# Recognition of a Halodesulfovibrio ankyrin by a minibinder

The surface covered on this ankyrin from Halodesulfovibrio lay toward the end of its chain, where a helical face, rich in aliphatic and basic side chains, was flanked by a polar loop and a short tail. Its partner was a helical minibinder of 91 residues. All structures and outcomes described here were computed, and none was tested experimentally.

Target sequence: MLDYSDCIERDDVGKVKKMLKRKLISPYYFTEEDCFITPIATAAHHGSIGCLLLLCSHGAVTNLRTTKKQTLSPLVAAIVSNQPRYIKIQMLKILQENGCRF

Starting binder sequence: MSKEEYELYALVFIAMREFIDNYPDFNDELEEAFDKLKEAIKNGESSKEIKKQFKRIVELFAEHVKGSDDGKYYLKVMKQIYEFVNEDDEQ

The two are predicted to dock like this:
């Protein structure tokens, strides 16, 4: 658990894949109390394309809605990320292909 | 508009709508503005018109939350979303 978010932020696809296969972590949620961000939104916010694709392949389309003040959807996380525009657009297309509907 | 533009505007619309749904209070004018923007995107209206309607939504939200500390955070993010959609490709 302590390494999961950090591995996503570093785009350590191999480690995250191993953790998912061993069922040590959830692709849908961090297990901490007051979970305000999802693994997929974390990947989007940090521009971690490899982990984003991996999490989407496990069906981690976001359905986590904020409670009152703090949770970013994966789409918003991508848009407000500190990444170049072409990376933001790439992430948005990945999210679209994996379940975001208009 | 092009297919790429349509898909981008649709994704940004979803992002903005999902985000604002987390705000606990919503007025009819904002709801109508989102409905109008959705139709403008679906009907393939000009990029200029669609960006104008995104801007209108941010302006309506700013007035709605005027004087609210909670609203300041939401408005900041809404402005970032608008700035993203209002950017042209400058690659």
């Amino acid at each position: 658990m302590l390494d999961y978010s950090d591995c996503i932020e570093r785009d350590d696809v191999g480690k995250v894949k191993k953790m998912l296969k061993r069922k040590l972590i959830s692709p849908y949620y961090f297990t901490e109390e007051d979970c305000f961000i999802t693994p997929i939104a974390t990947a989007a916010h940090h521009g971690s394309i490899g982990c984003l694709l991996l999490l989407c392949s496990h069906g981690a389309v976001t359905n986590l809605r904020t409670t009152k003040k703090q949770t970013l959807s994966p789409l918003v996380a991508a848009i407000v990320s500190n990444q170049p525009r072409y990376i933001k657009i790439q992430m948005l297309k990945i999210l679209q292909e994996n379940g975001c509907r208009f | 508009m092009s297919k790429e533009e349509y898909e981008l505007y649709a994704l940004v619309f979803i992002a903005m709508r999902e985000f604002i749904d987390n705000y606990p209070d919503f007025n009819d004018e904002l709801e109508e503005a989102f409905d109008k923007l959705k139709e403008a995107i679906k009907n393939g209206e000009s990029s200029k018109e669609i960006k104008k309607q995104f801007k209108r939504i941010v302006e309506l939200f700013a007035e709605h939350v005027k004087g609210s500390d909670d609203g300041k955070y939401y408005l900041k993010v809404m402005k970032q979303i608008y700035e993203f959609v209002n950017e042209d490709d400058e690659q």

The binder's first and fourth helices lay against the helical face, while its first and second met the target's terminal Phe102. Each mutant was made from, and compared with, the best design so far, called the parent.

## 1. F84G

Consider F84G, which was predicted to worsen binding greatly. Phe84, on the binder's fourth helix, had packed against the target's Ile79, Arg85, Lys88, Ile89 and Leu92, with a backbone hydrogen bond to Arg85. Glycine only grazed Ile79 and Lys88. The binder shifted, gaining a contact with Ile89 but loosening its hold on Leu75 and Phe102, which suggested that the ring had anchored it.

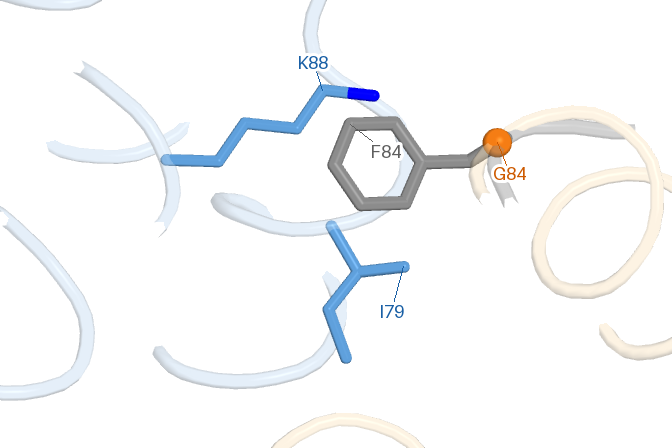
F84G near the target's Ile79 and Lys88, with the old binder laid onto the new pose, the old side chain gray, the new residue orange and the target blue. The close-ups each come from a single predicted structure, whose polar contacts are dashed; the text counts only contacts that most of the models share.

## 2. A15R

In the A15R variant, predicted recognition of the target was far poorer. Ala15, on the binder's first helix, had rested against the target's Leu75. With arginine, no reliable binding arrangement emerged, probably because a long, charged side chain could not fit this close, nonpolar contact.

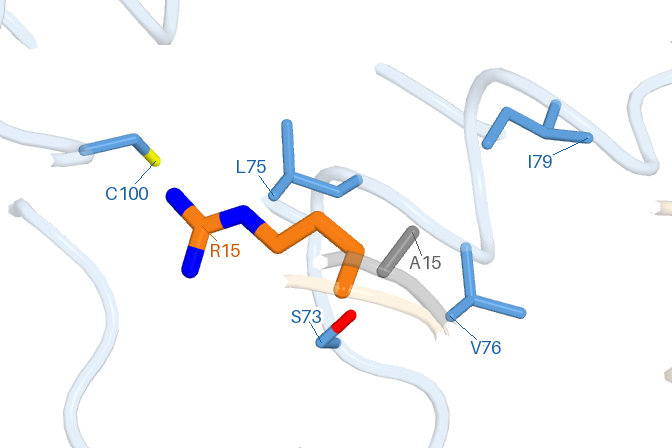
A15R laid onto the parent's pose, near the target's Leu75, Val76 and Ile79.

## 3. I81V

With I81V, the modelled complex stayed about as stable as before. This fourth-helix position exchanged contact with the target's Val76 for Ile79, and the binder's Glu18 lost its hydrogen bond to the target's Ser73. The smaller branched side chain apparently still suited the aliphatic surface.

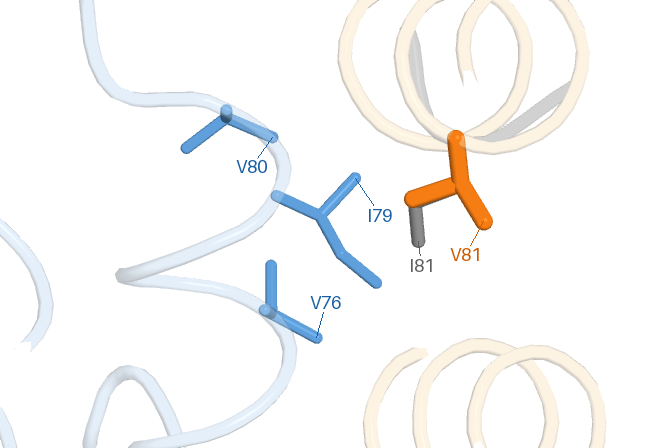
I81V beside the target's Val76, Ile79 and Val80.

## 4. L11F

Consider L11F, which was expected to worsen binding. The new ring on the first helix kept leucine's contacts with the target's Leu92 and Gln96 and also reached Phe102. However, the binder's Lys38 and Ile41 lost Phe102, so the added bulk may have disturbed the packing around the tail.

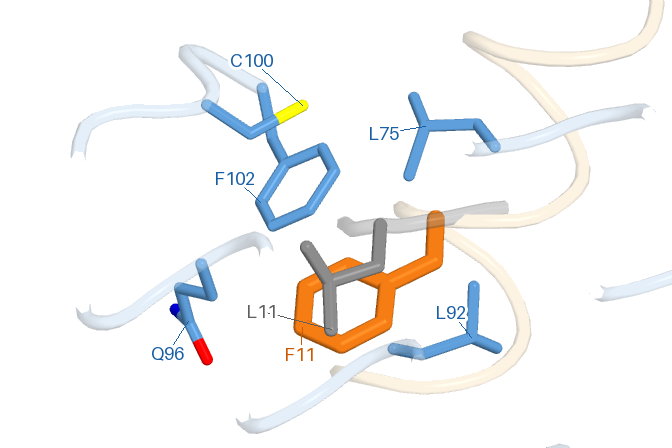
L11F among the target's Leu92, Gln96 and Phe102.

## 5. D88K

In the D88K variant, computed recognition was intact. Both side chains, in the binder's terminal loop, merely brushed the target's Arg85, which may explain why charge reversal mattered little. The binder's Glu18 and Phe19 lost contact with the target's Ser73 and Val76, respectively, at no evident cost.

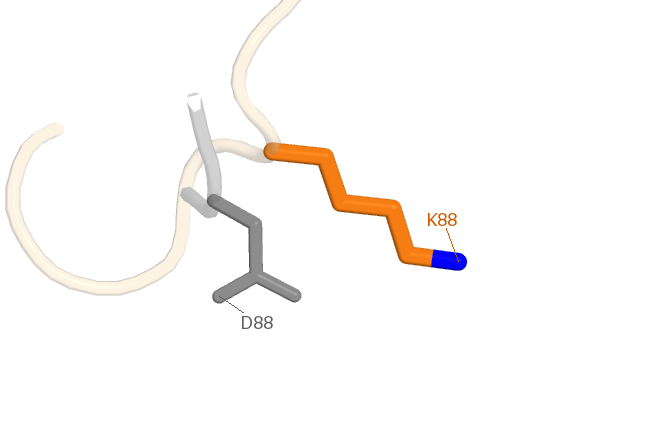
D88K, with no target residue close enough to be drawn.

## 6. E7K

With E7K, the predicted complex held much as before. Lysine, early in the first helix, lay against the target's Gln96, which glutamate had scarcely reached. The binder's Glu18 again lost its bond to the target's Ser73, and the exchange brought no net benefit.

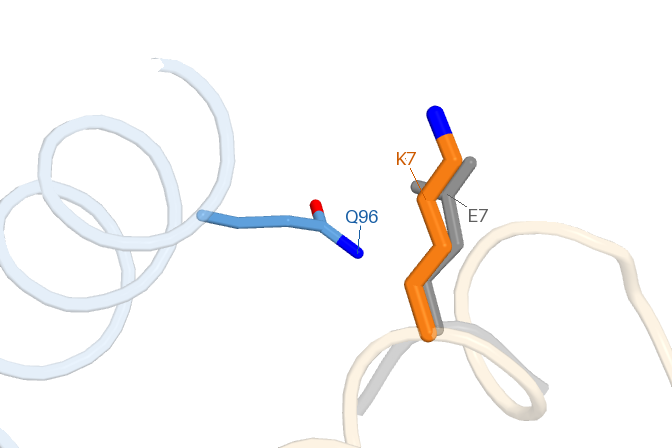
E7K beside the target's Gln96.

## 7. I41V, E87S and D89S

Consider I41V, E87S and D89S, which together left predicted binding about the same. On the second helix, valine lost isoleucine's contact with the target's Phe102. In the terminal loop, both salt bridges to the target's Arg85 disappeared, although the binder's Ser87 still lay against it. Such peripheral ion pairs may have contributed little because water competes for their charges.

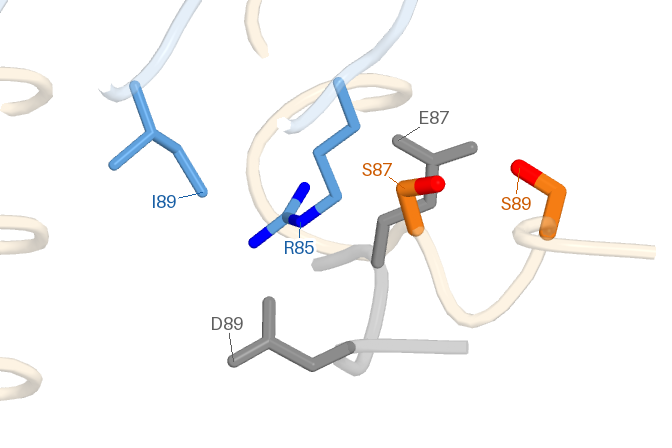
E87S and D89S near the target's Arg85 and Ile89.

## 8. K38L

In the K38L variant, modelled recognition was preserved. Lys38, on the binder's second helix, had lain against the target's Phe102, whereas leucine found no lasting partner. The binder's Ala10, Phe13 and Ile41 also lost that ring. The contacts did not explain why these losses were tolerated.

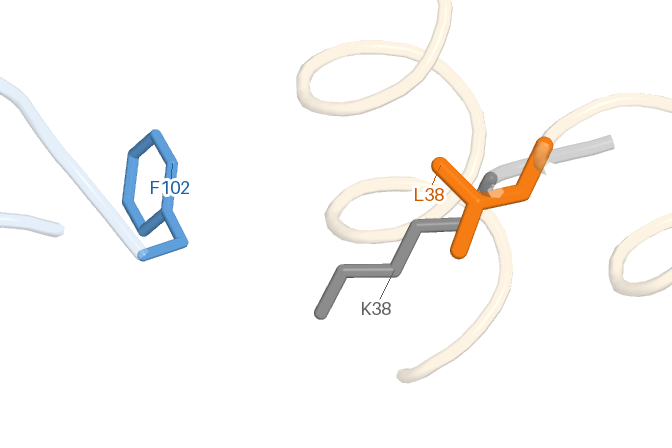
K38L near the target's Phe102.

## 9. I81Y

Owing to I81Y, the predicted complex weakened sharply. Isoleucine had packed against the target's Val76, but the tyrosine mutant could not be placed with confidence. Since valine had been tolerated here, the likely difficulty was fitting a large ring and its hydroxyl into a space suited to aliphatic groups.

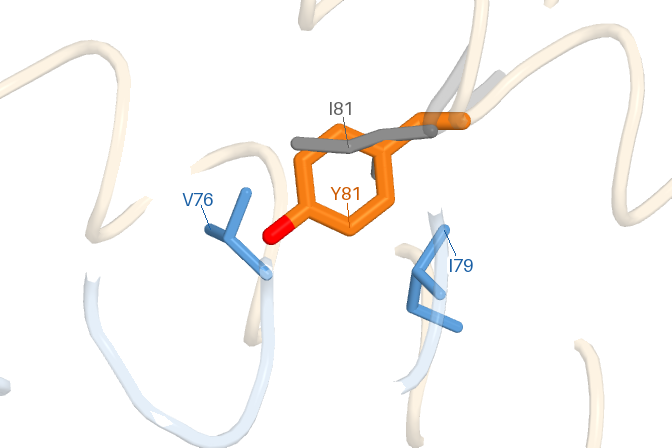
I81Y near the target's Val76 and Ile79.

## 10. Y73F

Consider Y73F, which was expected to leave binding alone. Either ring, on the binder's fourth helix, only skimmed the target's Gln70 and Leu72. The hydroxyl seemed to contribute little in this parent.

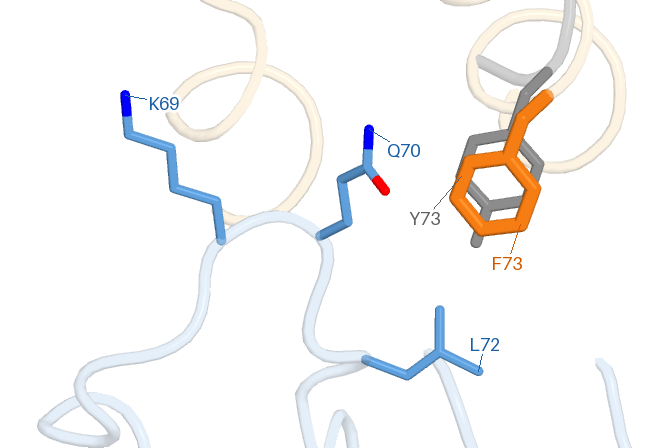
Y73F near the target's Lys69, Gln70 and Leu72.

## 11. D70N

In the D70N variant, predicted recognition was essentially unchanged. Asp70, on the binder's fourth helix, had formed a salt bridge with the target's Lys69, while neutral asparagine only glanced off the target's Gln70. This ion pair, too, appeared dispensable.

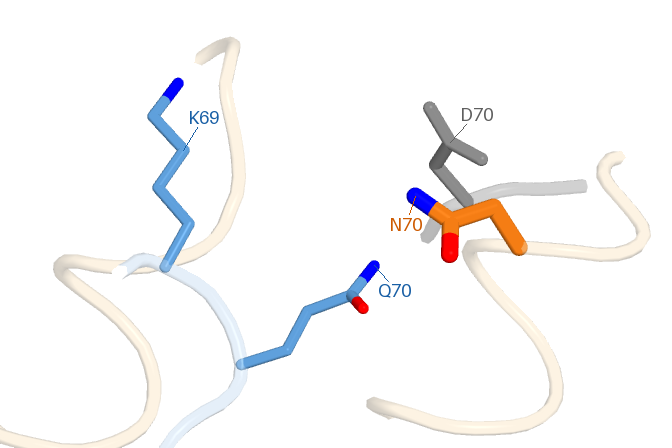
D70N near the target's Lys69 and Gln70.

## 12. E7T, L8I and I14T

Owing to E7T, L8I and I14T together, the modelled complex strengthened, and this mutant became the parent. All three lay on the first helix. Thr7, like glutamate, hardly reached the target's Gln96. Ile8 packed against the target's Ile89, where leucine had only brushed Arg85 and Leu92.

Thr14 retained contact with the target's Leu75 and traded packing on Arg101 and Phe102 for a hydrogen bond to the Arg101 backbone. Threonine's methyl and hydroxyl groups plausibly suited this boundary between nonpolar and polar surface. The binder's Tyr6 and Ala15 also gained contacts with the target's Phe102 and Val76, respectively. No single mutation could be credited.

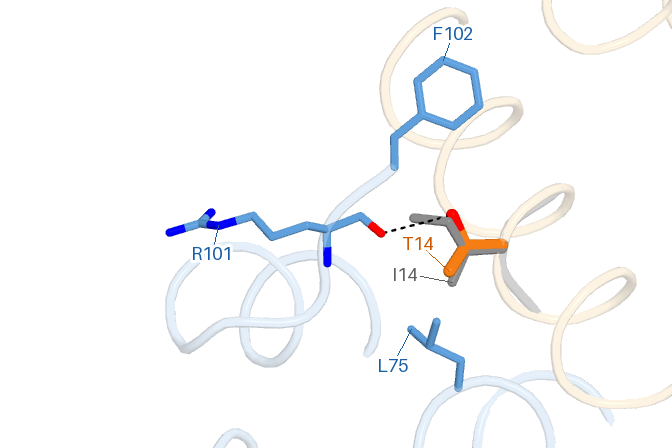
I14T among the target's Leu75, Arg101 and Phe102.

## 13. E39D

Consider E39D, which had little effect on predicted binding. Neither acid, on the binder's second helix, made a persistent contact with the target, so the shorter side chain presumably had nothing to lose.

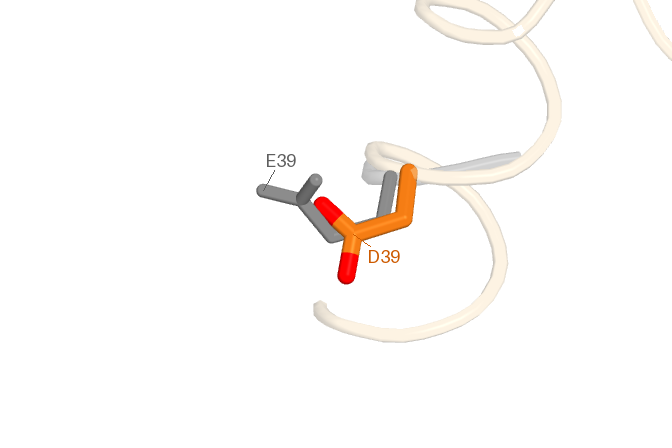
E39D, with no target residue near enough to be shown.

## 14. I8Q, A10F and F13W

In the variant combining I8Q, A10F and F13W, computed recognition was poorer. On the binder's first helix, Gln8 only grazed the target's Arg85 and Ile89, giving up isoleucine's packing. Ala10 and Phe13 had both lain against the target's Phe102, but Phe10 scarcely met it and Trp13 lost it, as did the binder's Tyr6, Lys38 and Ile41. Crowding near the tail, polarity beside Ile89, or both could have been responsible.

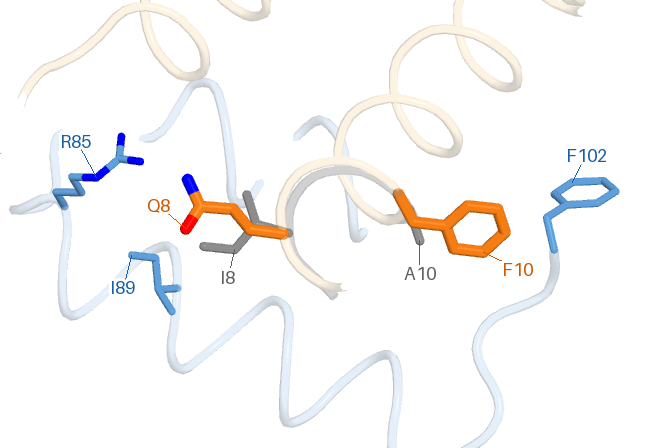
I8Q and A10F with the target's Arg85, Ile89 and Phe102.

## 15. E87K

With E87K, the predicted complex remained about as strong. This loop residue lost its salt bridge and close packing with the target's Arg85, while the binder's Asp21 gained a salt bridge to the target's Arg65. The new pair may have compensated, although the earlier serine replacement had also suggested that the acid was optional.

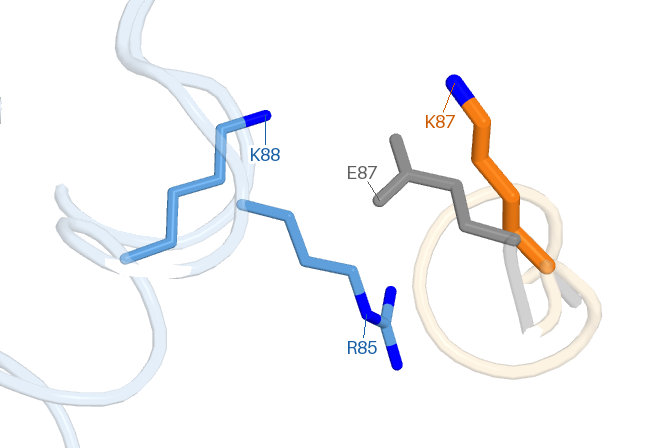
E87K near the target's Arg85 and Lys88.

## 16. N22K

Consider N22K, which was predicted to improve binding and was carried forward. Asn22, on the binder's first helix, had only skirted the target's Gln70 and Thr71. Lysine hydrogen-bonded to Thr66 and the Thr67 backbone, and packed against Lys68 and Thr71 in the same target loop. The binder's Tyr73 also gained contact with Thr71. Greater reach probably let lysine's amino group meet the loop's oxygen atoms while its methylenes supplied packing.

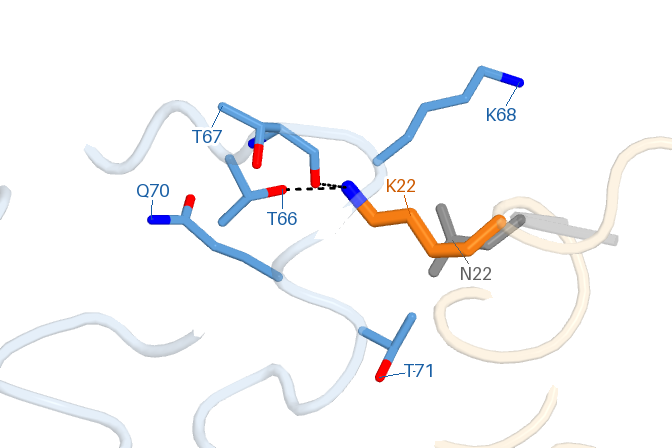
N22K with the target's Thr66, Thr67, Lys68, Gln70 and Thr71.

## What the target favored

The best design carried E7T, L8I, I14T and N22K. Its predicted binding was far better than that of the starting binder, and its interface was modelled with confidence.

Final binder sequence: MSKEEYTIYALVFTAMREFIDKYPDFNDELEEAFDKLKEAIKNGESSKEIKKQFKRIVELFAEHVKGSDDGKYYLKVMKQIYEFVNEDDEQ

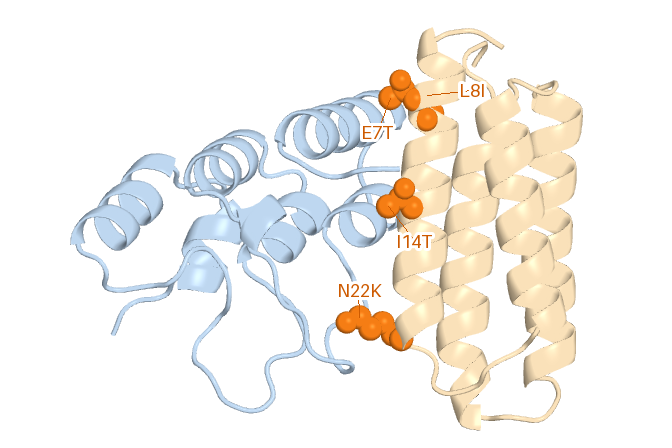
The final complex, with the target pale blue, the binder pale orange and the side chains changed from the start as orange spheres.

The predictions favored a closely fitted nonpolar core. On the binder, this meant a large hydrophobic anchor at Phe84, a small residue at Ala15, leucine over phenylalanine at position 11, and isoleucine or valine at position 81. Around that core, they favored a long hydrogen-bond donor at position 22, facing the target's Thr66 and Thr67. Ile8 against the target's Ile89 and Thr14 against the Arg101 backbone were supported only as part of a group with Thr7.

The predictions disfavored removing the anchor, placing bulky side chains at binder positions 11, 15 or 81, and combining a polar residue at 8 with larger rings at 10 and 13. Charges at binder positions 70 and 87 to 89 mattered little, so fit and well-placed hydrogen bonds appeared to count for more than peripheral salt bridges.